Q: What is the target?

A: It is a DUF2200 domain-containing protein, or possibly one domain of it, and the binder is a nanobody.

Q: The target sequence is MDKGKIYNMDFKKIYPLLVSKAEKKGRSMNEVDQVINWLTGYSAGEIKKAAASSMTYGDFFRNAPRPNPDRYMIKGTVCGVRVEDIEEPLMREIRYLDKLVDELAKGKPMEKILRTPQQRERLAEGREKISDGQKGL

The starting nanobody is QVQLVETGGGLVQAGGSLRLSCATSGFTFSIAMMGWYRQAPGKERELVASIDYYGLTFYADSVKGRFTISRDNAKNTISLEMNSLKPDDTAVYYCNIKLDDDEGTDNWGQGTQVTVSS

The predicted pose of the binder on its target:
């Protein structure tokens, strides 16, 4: 099964791929770490340790110190799937991270990527929409 | 420059099999999502199968269970194994980088013709 395969891949092999996707578009490793921290609660130091270890990608998410309850606000398509439509919990976590890194790569401001209910409300109240969905490089 | 070279097409009877191959260069293959597309005469190009940088696959409903996409990062290639071919599979087949928002390059190869006779 394709999904079982990804859960058993080493995080050390995956993390550089995510960083490369962001860096190709002028974003930084630090910004990838901030996205991972927001999603999972892992600190930059913990991410480094995980990337230097034999931790699997599945276990990276299973052992997340503090999964962010606001992650359910992540919506939209990445890698051909709508993330909100994914039923299998572990795959949904993986695709949440893929979606956030995709938003980095597309130039979205960090404050829009790291969702909060208050942030979304301020945007809806008529703030200029100059950063929503803008910028692919 | 991105280069995409499709091979492996041909004429085959219904129920037969073909294996398509796509040689790529000019981009970082290991972080790219790749797709196979097809275009029949008078139709729009449609996605047939895709494979992401984890190796996870997607298939159009019309080919699910019959087609298999794979990638070889060492050779910078993708392949499409096509089994149980039907006349409706007749098309020119193309590979390309698959972009989620599709605002990237519109750089297509010549494609490879697949013709399935009844």

Where is the site?

A: It spans helical stretches of the target around I14 to K25 and M91 to K106, plus the N-terminus and the loop from T77 to V81. Numbering is sequential along each chain, with no antibody scheme. All structures and binding changes here are computed, and none is confirmed by measurement. Each variant is compared with the parent, the best design up to that point.

Q: Binder D100, in CDR3, touches target V78, hydrogen-bonds to the C79 backbone and sits near the like-charged target D102. Is it true, as my colleague thinks, that D100I binds more poorly than the parent?

A: Yes, it is predicted to bind far more poorly, and no reliable pose emerges. Isoleucine removes the charge, but this spot may need a polar group.

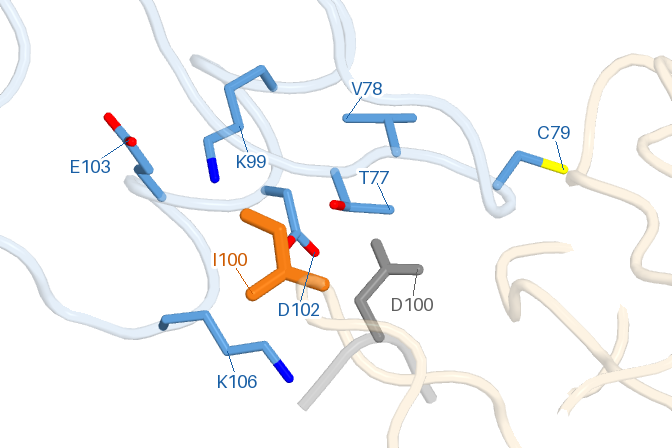
D100I near target V78, C79 and D102, with the old side chain gray, the new one orange and target residues blue. Throughout, dashed lines are the polar contacts of just the one model drawn; a bond that most other predictions lack is treated as absent in the text.

Q: Binder L56, in CDR2, rests against target I6 and M91. Weaker or stronger with L56F?

A: Much weaker, by prediction, with no dependable placement on the target. Phenylalanine is also hydrophobic, but its rigid ring may not fit where leucine does.

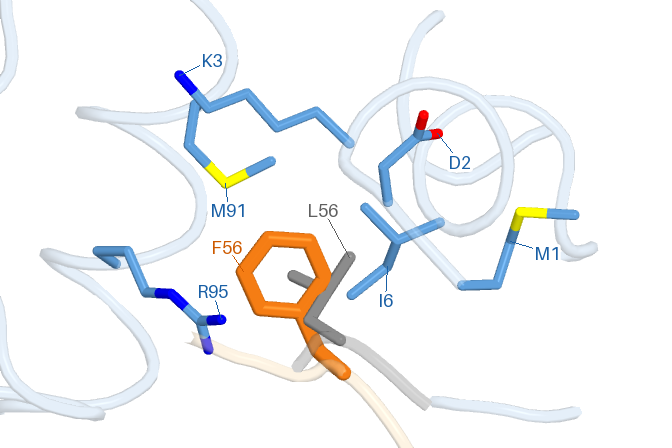
L56F with target I6, M91 and R95.

Q: Binder G55, in CDR2, has no lasting target contact. How is binding affected by G55D?

A: Negatively, in the model, and the pose becomes uncertain. Contacts do not explain this, though glycine may allow a backbone turn that aspartate strains.

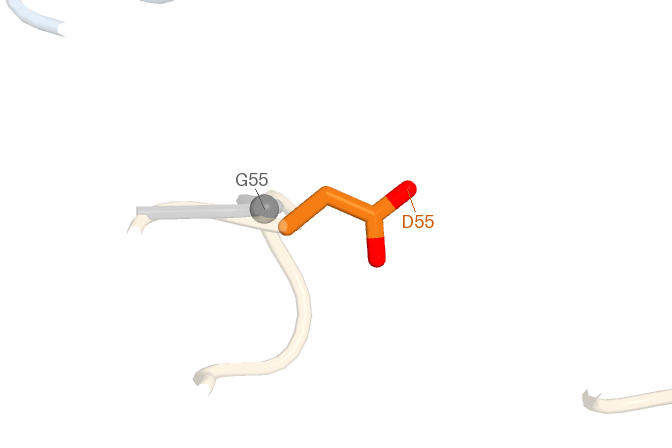
G55D, with no target residue close enough to draw.

Q: Back at the binder leucine that touches target I6 and M91, evaluate L56R against the parent.

A: It probably underperforms by a wide margin, and the prediction yields no trustworthy pose. Arginine would bring charge to a hydrophobic patch near target R95. Taken with L56F, this suggests a need for a nonpolar side chain of modest size.

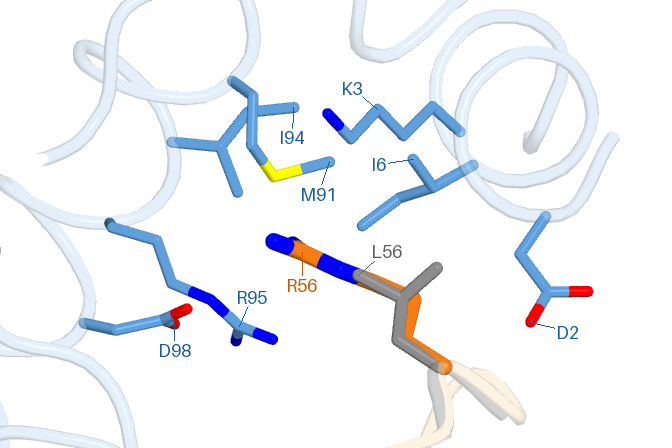
L56R laid onto the parent's pose, with target I6, M91 and R95.

Q: Binder F58, in CDR2, makes no consistent target contact. What is the expected affinity change for F58I?

A: An increase is predicted, so this variant becomes the parent. The isoleucine settles against target G80. A compact, branched side chain plausibly suits the exposed backbone of that loop better than a ring does.

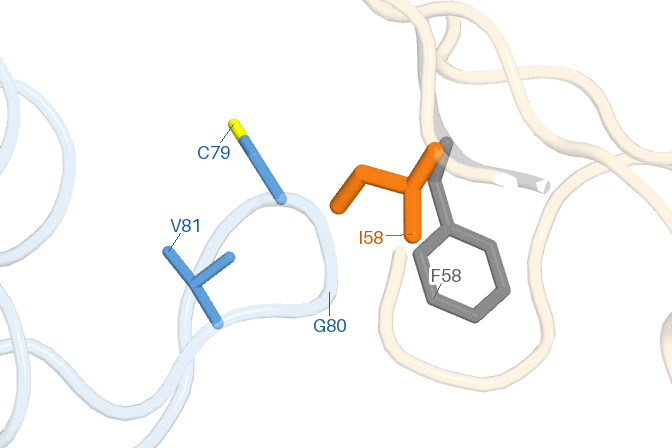
F58I with target C79, G80 and V81.

Q: Binder T57, in CDR2, hydrogen-bonds to target D2. Claim: T57Y and the parent bind about equally. True or false?

A: False; the variant is predicted to bind far worse and has no convincing pose. Tyrosine keeps a hydroxyl, but probably holds it too far out for the same bond and adds awkward bulk.

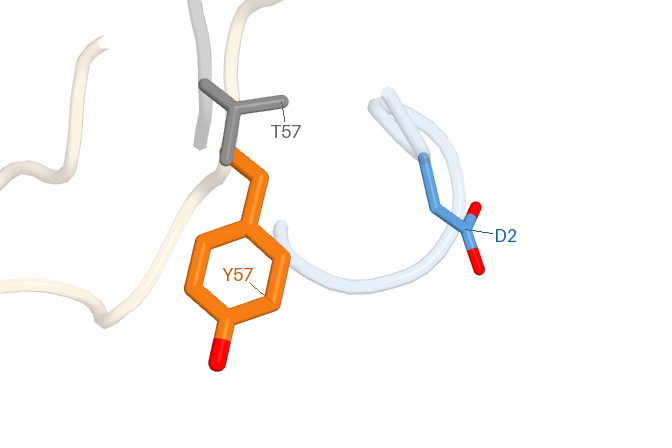
T57Y with target D2.

Q: Binder D52, in CDR2, lies against target C79 and forms a salt bridge with R95. Is my colleague right that D52E binds more poorly?

A: Yes, far more poorly in the prediction, which cannot place it with confidence. The charge is unchanged, so the extra methylene likely crowds the site or misplaces the carboxylate.

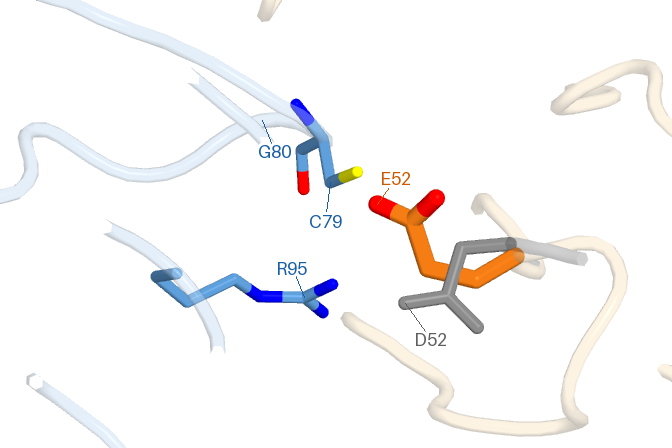
D52E laid onto the parent's pose, with target C79, G80 and R95.

Q: Binder S30, in CDR1, only grazes target L17. Weaker or stronger with S30T?

A: Weaker, as modelled. Threonine grazes L17 just as lightly, so the contacts offer no explanation.

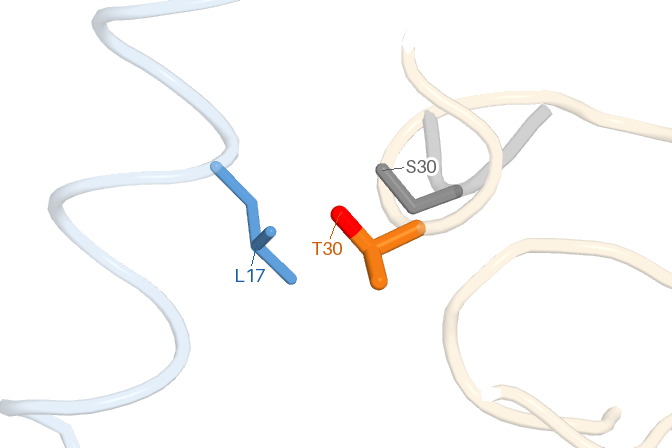
S30T with target L17.

Q: Return to the binder aspartate that meets target C79 and R95. How is binding affected by D52S?

A: Negatively, according to the prediction. Serine holds no stable contact, and the pose shifts. Binder Y53 and Y54 now touch target L17, and binder L56 touches R95. However, hydrogen bonds are lost from binder T28 to target K24, binder Y53 to target D98, and binder Y54 to target Y57. Together with D52E, this suggests that both aspartate's charge and its length help position the loop.

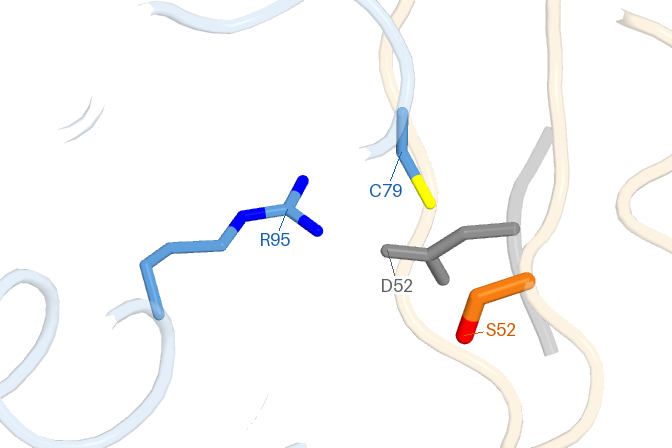
D52S with target C79 and R95.

Q: In the current parent, binder D100 hydrogen-bonds to the target G80 backbone and touches L137. Evaluate D100T.

A: It is predicted to outperform the parent and takes its place. Threonine lies against target A105 and K106, while binder L99 gains contact with target K21 and K24, including a backbone hydrogen bond to K21. Shedding a charge near target D102 may help, but D100I did that too, on the earlier parent. Threonine's smaller size or its hydroxyl may be what lets CDR3 resettle.

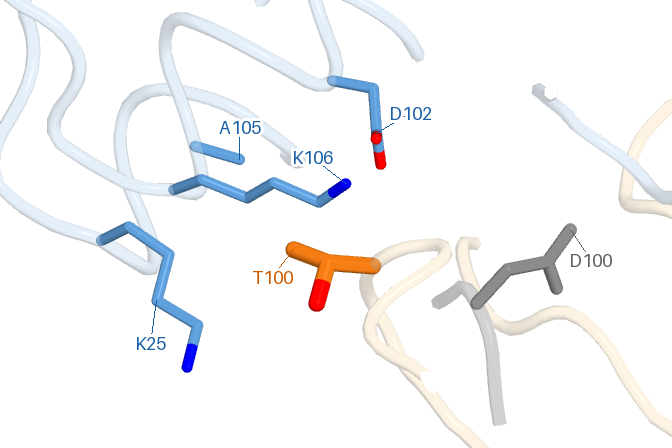
D100T with the parent laid onto the variant's pose, showing target K25, D102, A105 and K106.

Q: Binder Y54, in CDR2, contacts target I6, I14, Y57, I94 and D98, and hydrogen-bonds to Y57 and D98. What is the expected affinity change for Y54W?

A: A large decrease is computed, with no credible pose. Tryptophan is probably too bulky for this pocket, and it lacks the hydroxyl.

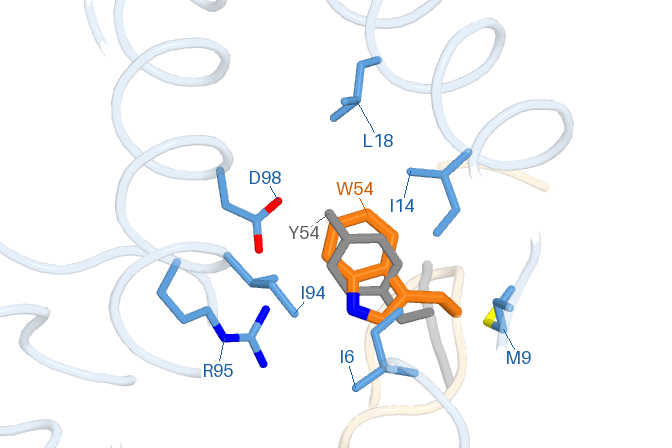
Y54W with target I6, I14, I94 and D98.

Q: Binder L99, in CDR3, touches target K21, K24 and K25, and its backbone hydrogen-bonds to K21. Claim: L99Y and the parent bind about equally. True or false?

A: False; the variant is predicted to bind better and is carried forward. Tyrosine keeps the backbone bond and the contact with K24, though not the other packing. Binder Y53 gains packing against target L17 and D98, while binder D101 loses a hydrogen bond to the target V78 backbone. The ring may lie well along the lysine's hydrocarbon stem, but the local contacts alone do not account for the gain.

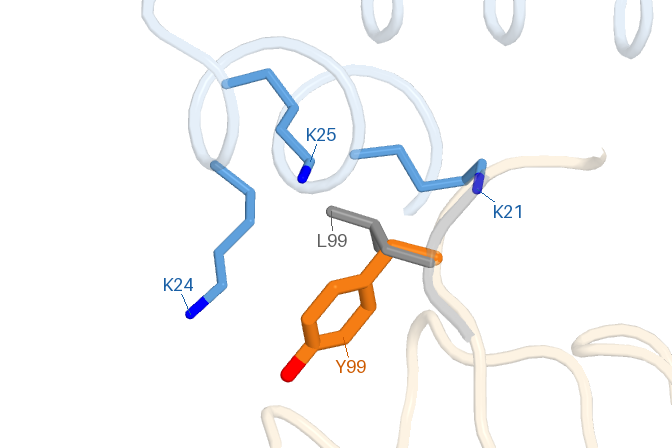
L99Y with target K21, K24 and K25.

Q: Binder M34, in CDR1, has no persistent target contact. Does M34V bind more poorly, as my colleague thinks?

A: No, predicted binding is comparable, and the parent stays. Valine makes no persistent contact either. This position usually faces a nanobody's core, where another hydrophobic residue may serve.

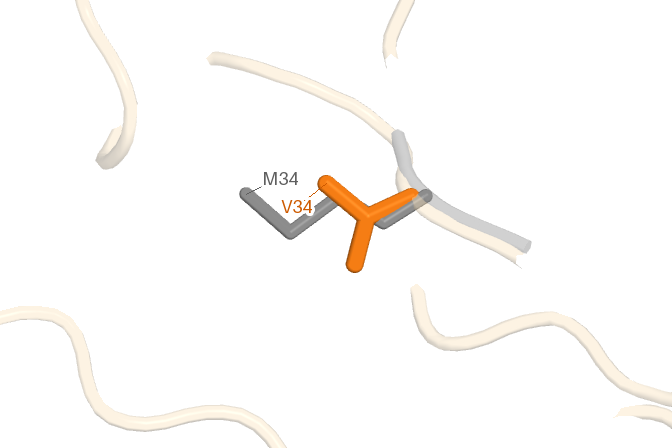
M34V, with no target residue within drawing range.

Q: Binder Y54 still fills its pocket and hydrogen-bonds to target Y57 and D98. Weaker or stronger with Y54F?

A: Much weaker, the prediction says. The ring still touches target I6, I14, Y57 and D98, but both hydrogen bonds and the I94 contact disappear. Binder I58 gains target V81, but binder D52 comes near the like-charged target D98, and binder T28, I31 and Y53 each lose a contact. Since only the hydroxyl is removed, it likely anchors this pocket, consistent with Y54W.

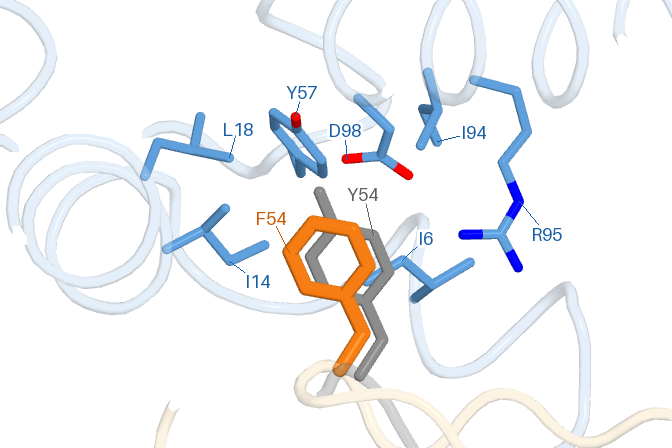
Y54F with target I6, I14, Y57, I94 and D98.

Q: Binder I58 sits against target G80. How is binding affected by the reversion I58F?

A: Negatively, and the predicted loss is large. Phenylalanine touches target G80 and V81, and binder S50 gains a hydrogen bond to the target C79 backbone. Yet binder D52 nears target D98, binder I31 loses target S20, and binder Y53 loses target L17 and C79. The ring seems to displace the rest of the interface, which agrees with the earlier preference for isoleucine.

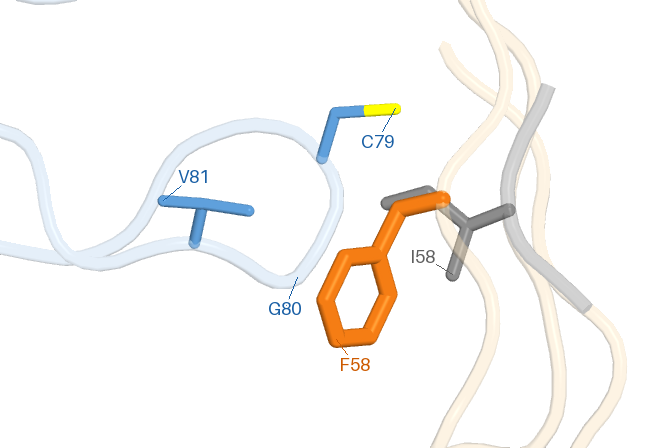
I58F with target C79, G80 and V81.

Q: Binder Y99 lies against target K24, with its backbone bonded to K21. Evaluate Y99E against the parent.

A: It probably underperforms, by the calculation, so tyrosine stays. Glutamate keeps the backbone bond and forms salt bridges with target K24 and K25, while binder L56 loses target M1. Exposed salt bridges compete with water and may be worth less here than an aromatic ring's packing.

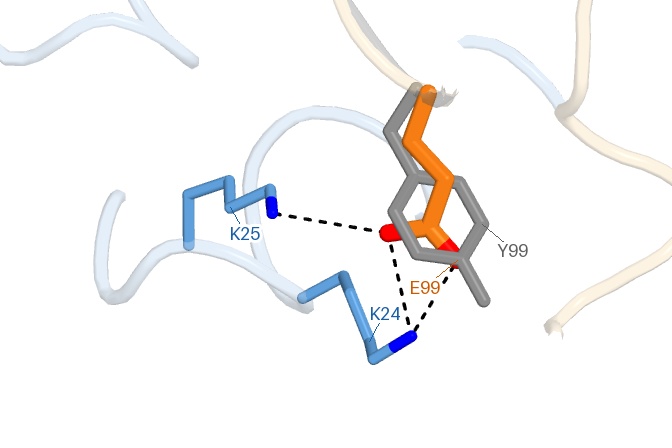
Y99E with target K24 and K25.

Q: Which design is best overall?

A: The one carrying F58I, L99Y and D100T. It is predicted to bind far better than the starting nanobody, with a confidently modelled interface.

Its sequence is QVQLVETGGGLVQAGGSLRLSCATSGFTFSIAMMGWYRQAPGKERELVASIDYYGLTIYADSVKGRFTISRDNAKNTISLEMNSLKPDDTAVYYCNIKYTDDEGTDNWGQGTQVTVSS

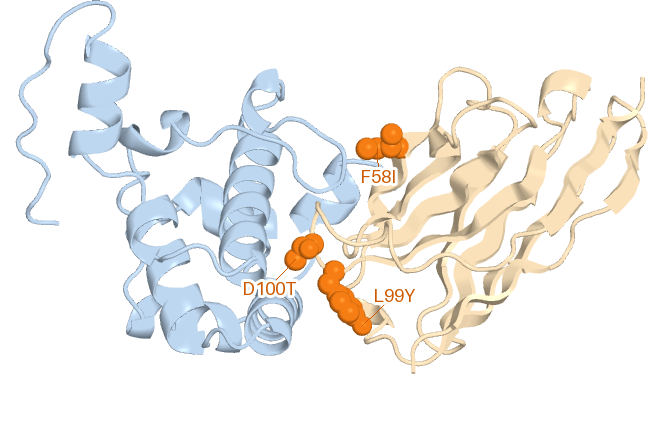
The whole final complex, with the target pale blue, the binder pale orange and side chains that differ from the start as orange spheres.

Q: What does this target want from a binder?

A: The predictions favor a closely fitted CDR2. Binder position 54 needs tyrosine, with its ring among target I6, I14 and I94 and its hydroxyl reaching target Y57 and D98. Binder Y53 adds another hydrogen bond to D98. On the binder, position 52 favors aspartate facing target R95, 56 favors leucine against target I6 and M91, and 58 favors isoleucine against target G80. Glycine at 55 and threonine at 57 are best kept.

In CDR3, the predictions favor tyrosine at 99 along target K24 and small, polar threonine at 100 beside target A105 and K106. Binder T28, I31 and E103 also engage the target helix carrying K21, K24 and K25, and binder M33 touches target C79, though these four are not varied.

The models argue against extra bulk in CDR2, charge at binder 55 or 56, isoleucine at 100 and threonine at 30. They also caution against assuming that a conservative mutation is safe or that a new salt bridge will help.